# Designing a minibinder against SarZ

SarZ is a bacterial transcriptional regulator of the helix-turn-helix type.

Target sequence: MTESKNENYLRLDNQVCFALYSASNAMSRAYQPLLKELDLTYLQYIVMMVLWEKQAMNVKELGKMTHLDSGTLTPLLKRLETKGYVNRRRSPEDERIRIISVTDLGVELREQAELIPKKMMGLSKMTVDELTNLKAECEQLLTNLVK

The site on the target combines acidic side chains (E37, D39, D104, E108, E111) with L105, Q112 and the stretch from T82 to Y85. A 94-residue minibinder faces it with helices 1 and 2.

Starting binder: SAEEDAARIRRRFSVVTRALVRGRKEGKISSEEAQSIFSELRQQTELARRSDRPARREIATHAVERARARAREHGVGSERTFRALRRLERLLEQ

Every structure and effect on binding described here is computed, not measured. Each design makes swaps in the best binder so far, called the template, and is compared with it.

## Design 1

Problem: If built, would K25R/S31R/Q35W outbind the template?

Solution: Probably not; it is predicted to fall short. In the template, binder K25 (helix 1) touches target D39. On helix 2, S31 hydrogen-bonds to the target's T82 backbone and Q35 rests against target G84 and T103. The variant cannot be placed reliably, perhaps because larger side chains crowd this patch.

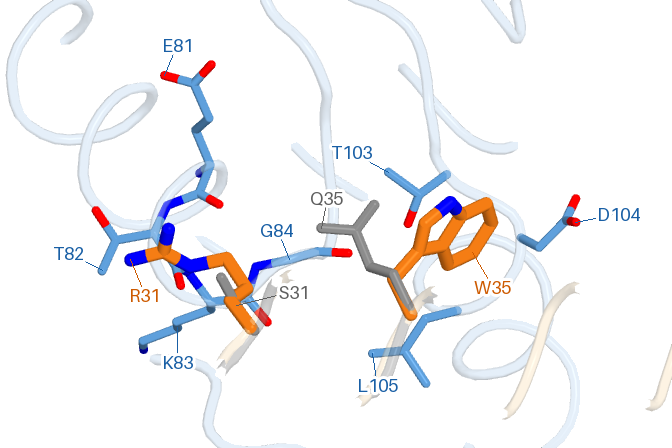
Q35W and S31R, overlaid on the template's pose near target T82, G84 and T103, with old side chains gray, new ones orange and target residues blue. Each close-up shows one of several predicted models, with close polar atoms joined by dashes; the discussion ignores those that don't recur across predictions.

## Design 2

Problem: How does F13H/Q35D change predicted affinity?

Solution: It probably lowers it. Binder F13, on helix 1, lies against target E108. No dependable pose emerges, but aspartate at 35 may be too short for glutamine's contacts and brings negative charge near target D104.

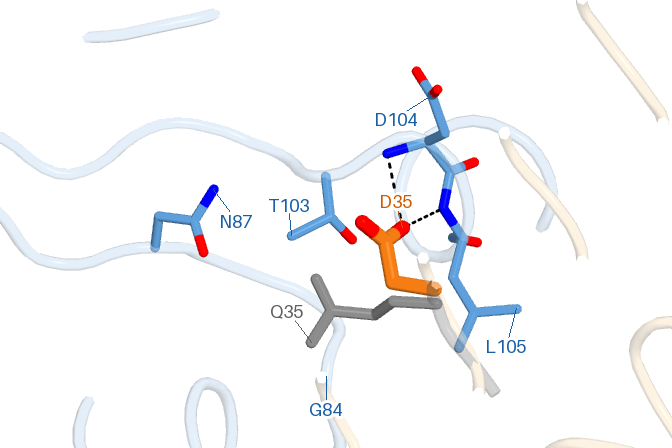
Q35D beside target G84, T103 and D104.

## Design 3

Problem: Is R10E/F38H/R42F expected to enhance or reduce affinity?

Solution: It is expected to reduce it. Binder R10 (helix 1) and R42 (helix 2) form salt bridges with target E111 and D104, while F38 covers target D104 and E108. The new arrangement is uncertain, but neither glutamate nor phenylalanine can maintain those bridges.

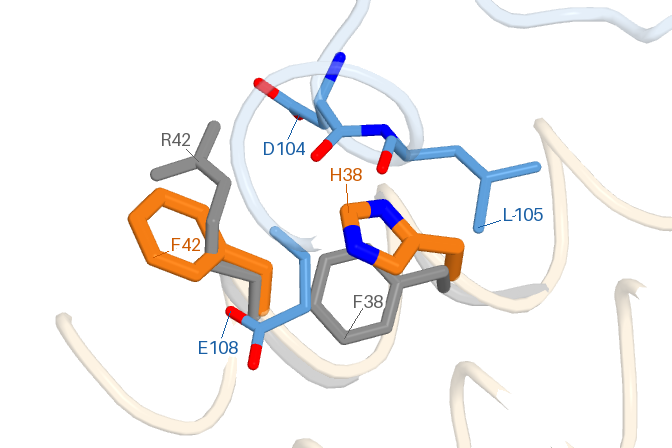
F38H and R42F, overlaid on the template's pose near target D104 and E108.

## Design 4

Problem: Does S14Q/T17S/V21I make the binder less effective?

Solution: No, it is predicted to bind more effectively. All three swaps lie on helix 1. Where S14 only grazed the target, Q14 leans on target Q112 and makes a backbone hydrogen bond to target E108. S17 keeps threonine's hydrogen bond to Q112 but loses its packing against target L105 and E108. I21 reaches target Y85, which valine only brushed.

Binder R18 also settles against target E37, and K25 gains a salt bridge with target D39. Longer side chains at 14 and 21 plausibly fill gaps, though no swap is tested alone. This becomes the template.

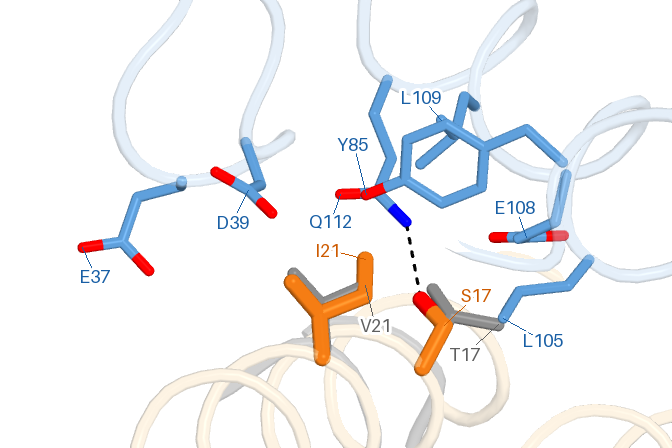
V21I and T17S among target Y85, L105, E108 and Q112.

## Design 5

Problem: Would F13L/K25A/S39A bind better than the template?

Solution: Probably not; it is predicted to fall far short. Binder F13 now hardly meets the target, but the alanines remove K25's salt bridge to target D39 and S39's hydrogen bond to target D104. Those losses may explain why no convincing complex forms.

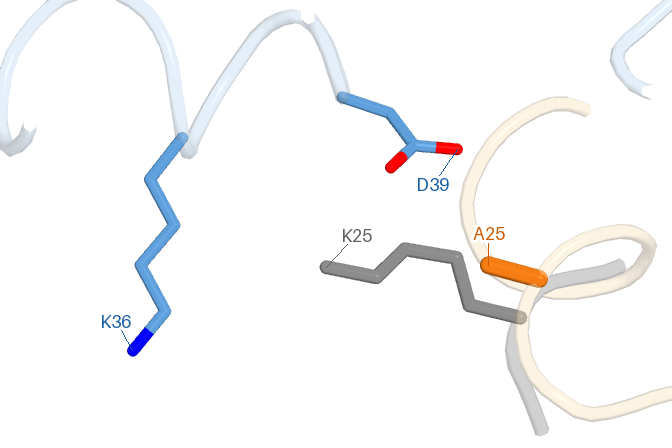
K25A near target K36 and D39.

## Design 6

Problem: What does F13V/S31R do to predicted affinity?

Solution: It probably lowers it sharply. The pose is unresolved, and both designs carrying S31R have now lost. Arginine may be too bulky where serine meets the target's T82 backbone, and it adds positive charge near target K83. F13V could also contribute.

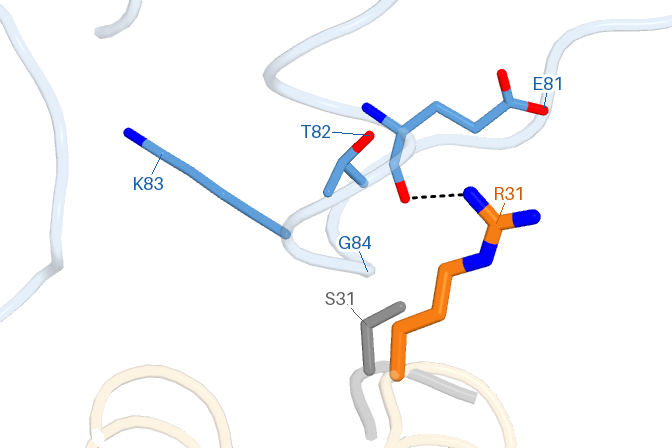
S31R facing target E81 through G84.

## Design 7

Problem: Should R10E/S17V/R24G prove affinity-enhancing or affinity-reducing?

Solution: It is expected to be strongly reducing. The swaps remove the groups linking binder R10 to target E111, S17 to target Q112, and R24 to target D39 and the K83 backbone. Glycine may also loosen helix 1. The model offers no trustworthy placement.

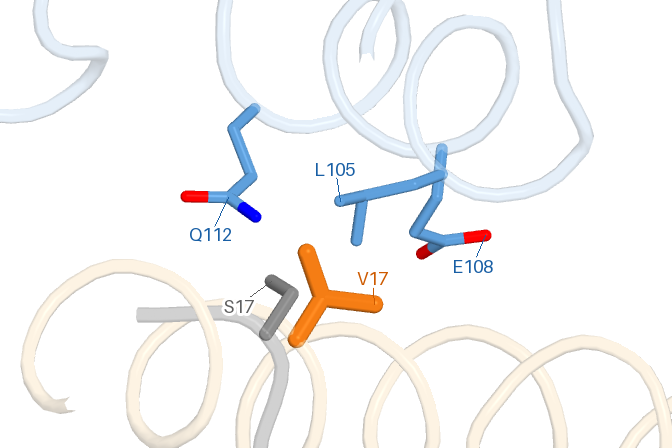
S17V near target L105, E108 and Q112.

## Design 8

Problem: Does R18A/R24K weaken the binder?

Solution: Yes, it is predicted to bind much less effectively. Alanine cannot reproduce binder R18's contact with target E37 or its hydrogen bond to target Q112. Lysine keeps the charge at 24 but may not span target D39 and the K83 backbone as arginine does. With the pose in doubt, either swap could be responsible.

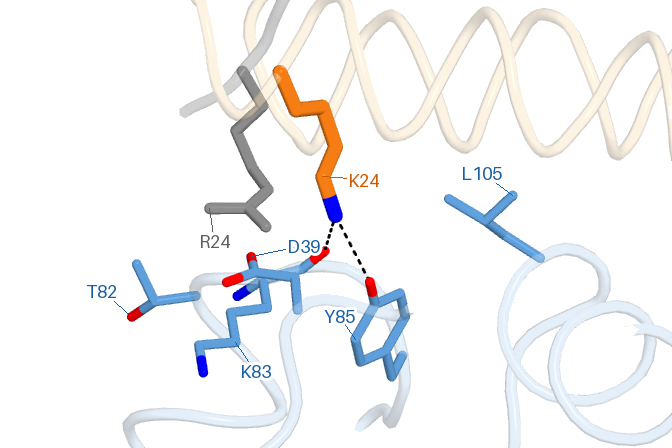
R24K near target D39, K83 and Y85.

## Design 9

Problem: If made, would F13Y/F38Y beat the template at binding?

Solution: Probably not; it is predicted to bind less well. Binder Y13 skims target E108, as phenylalanine did. Y38 keeps the ring's contacts with target D104, L105 and E108 and adds a hydrogen bond to E108, which also gains a salt bridge from binder R42. These added contacts do not explain the decline.

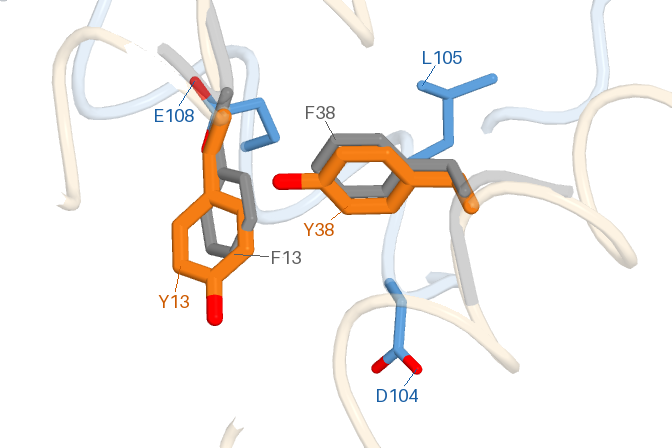
F38Y and F13Y beside target D104, L105 and E108.

## Design 10

Problem: How does Q14R/R24S affect predicted affinity?

Solution: It probably lowers it greatly. Binder Q14 fits against target Q112, and arginine may fit less well. Serine at 24 has neither the charge nor the reach to pair with target D39. Both explanations are tentative, since the variant has no reliable pose.

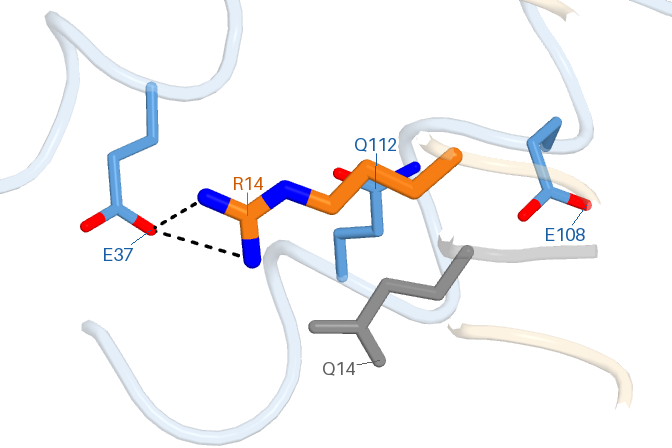
Q14R near target E37, E108 and Q112.

## Design 11

Problem: Is S39G/R42D likely to enhance affinity or reduce it?

Solution: A large reduction is expected. Binder S39 and R42 both contact target D104 from helix 2. Glycine removes the hydrogen-bonding hydroxyl, and aspartate would likely repel the target's acid. Where this variant sits remains unclear.

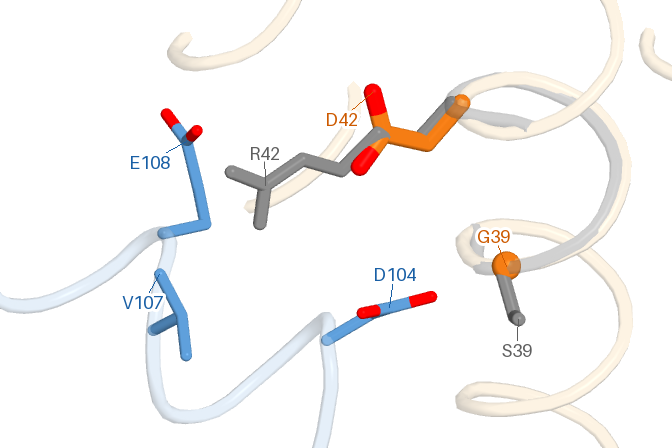
R42D and S39G, overlaid on the template's pose near target D104 and E108.

## Design 12

Problem: Does F13L/R22K leave the binder less effective?

Solution: Yes, weaker binding is predicted. Binder position 13 only grazes target E108 before and after, and neither side chain at 22 holds a lasting target contact. Binder R18 loses its packing against target E37, so the effect may be indirect.

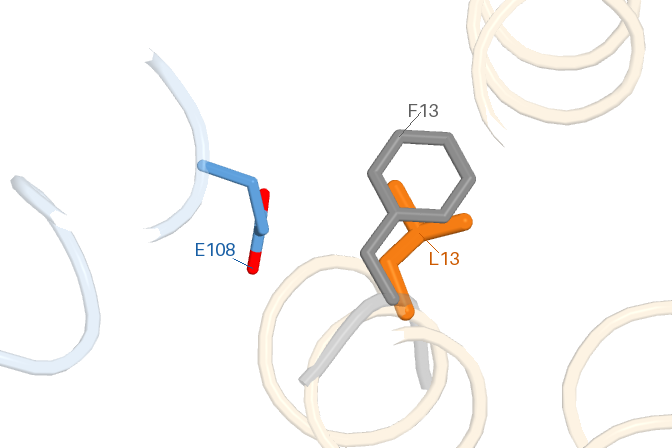
F13L beside target E108.

## Design 13

Problem: Would Q14P/I21V/E93R outperform the template?

Solution: Probably not; far weaker binding is predicted. Proline replaces binder Q14, which contacts target Q112, and probably distorts helix 1. Valine shortens the side chain that reaches target Y85. E93, on helix 4, has no regular target contact. No credible pose is available to clarify their effects.

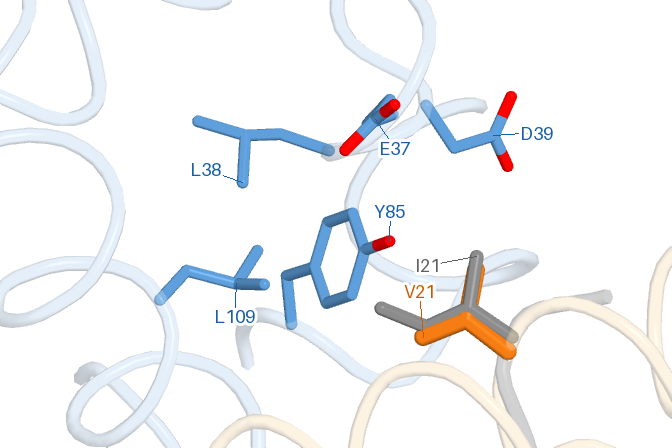
I21V among target L38, Y85 and L109.

## Design 14

Problem: How does R18E/R24Y/F38W shift predicted affinity?

Solution: It probably lowers it steeply. Glutamate at binder position 18 would face target E37 with like charge, tyrosine cannot keep R24's salt bridge to target D39, and tryptophan may overfill F38's place against target L105. The modelled complex is too uncertain to confirm this.

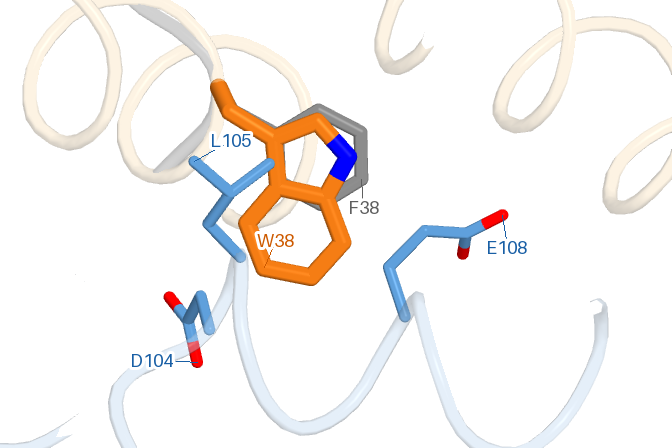
F38W, overlaid on the template's pose near target D104, L105 and E108.

## Design 15

Problem: Is S17V/Q35R expected to strengthen or weaken binding?

Solution: It is expected to weaken it. Binder V17 nestles against target L105 and E108 but lacks the hydroxyl that bonds to target Q112. R35 still touches target T103 but loses G84. The added packing apparently does not repay these losses.

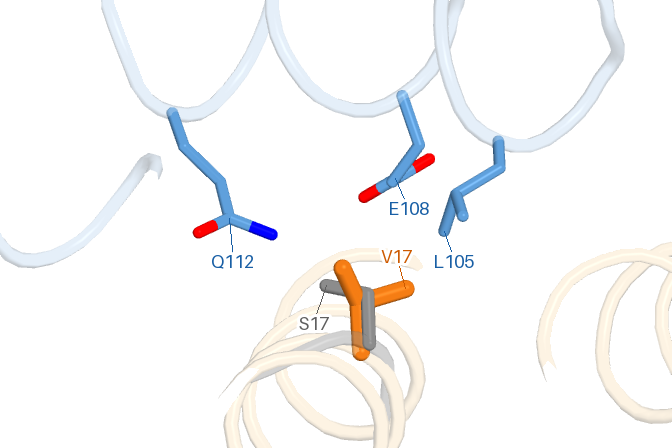
S17V facing target L105, E108 and Q112.

## Design 16

Problem: Does I21M/R22Q make the binder less effective?

Solution: Yes, according to the prediction. Flexible methionine may sit against target Y85 less snugly than binder I21 does. R22 has no stable target contact, but replacing it removes positive charge near an acidic surface. The variant's placement is unreliable.

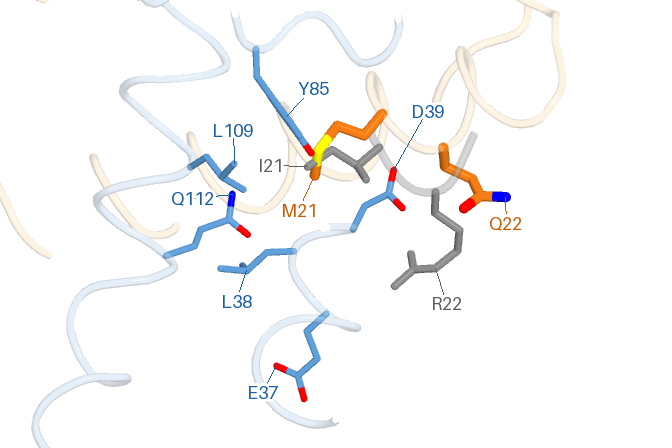
I21M and R22Q near target E37, D39 and Y85.

## Design 17

Problem: If built, would R10Y/F13R/F38S bind better than the template?

Solution: Probably not; it is predicted to trail badly. Tyrosine cannot keep binder R10's salt bridge to target E111, and serine removes the ring covering target D104, L105 and E108. Any attraction between binder R13 and E108 seems insufficient, and no clear pose results.

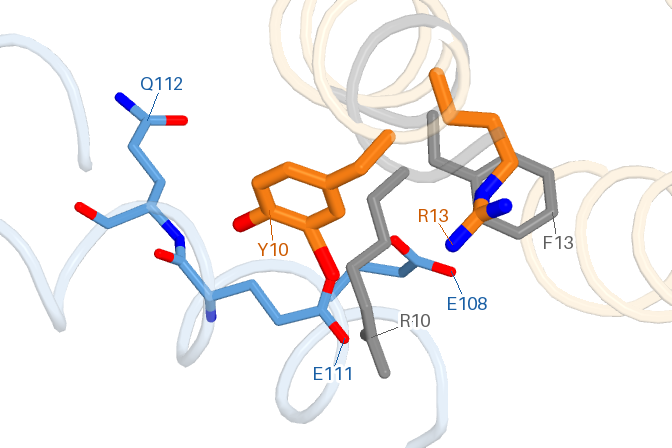
R10Y and F13R near target E108, E111 and Q112.

## Design 18

Problem: How does F13L/S31G change predicted affinity?

Solution: It probably raises it greatly. Binder L13 remains marginal to target E108. G31 gives up serine's hydrogen bond to the target's T82 backbone and only brushes T82, K83 and G84. Binder Q35 gains a hydrogen bond to target T103, and S17 now rests against E108.

There are costs. Binder R18 loses its packing against target E37 and K25 its salt bridge with target D39. R24 loses its bond to the target's K83 backbone and lies near that residue's like charge.

Since F13L also appears in two losing designs, glycine is the likelier contributor, perhaps letting helix 2 settle closer, but it is never tested alone. This becomes the template.

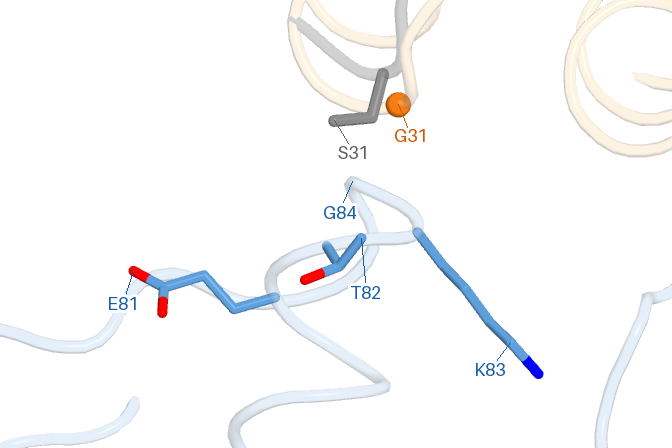
S31G facing target T82, K83 and G84.

## What SarZ wants from a binder

Design 18 is the best overall. It carries F13L/S14Q/T17S/V21I/S31G and is predicted to bind far better than the starting binder, with a confidently modelled interface.

Final binder: SAEEDAARIRRRLQVVSRALIRGRKEGKISGEEAQSIFSELRQQTELARRSDRPARREIATHAVERARARAREHGVGSERTFRALRRLERLLEQ

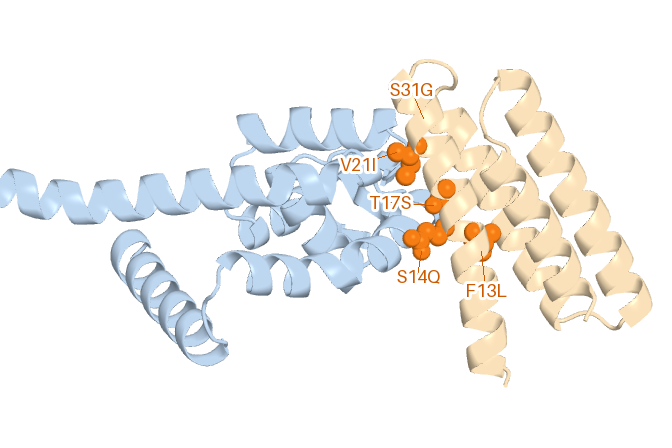
The final complex, with the target pale blue, the binder pale orange and the changed side chains as orange spheres.

The predictions favor positive side chains opposite the target's acids: binder R10 at target E111, R18 at E37, R24 and K25 at D39, and R42 at D104. They favor small hydroxyl groups at binder positions 17 and 39, bonding to target Q112 and D104. Glutamine suits position 14, against target Q112, and position 35, against target T103 and the L105 backbone.

Binder F38 supplies a ring over target D104, L105 and E108, while isoleucine at 21 and leucine at 13 accompany the best result. Position 31 appears to need minimal bulk.

The predictions argue against large side chains at 31, acids facing the target's acids, proline in helix 1, and removing the polar anchors. Because the swaps come in groups, each of these preferences is an inference.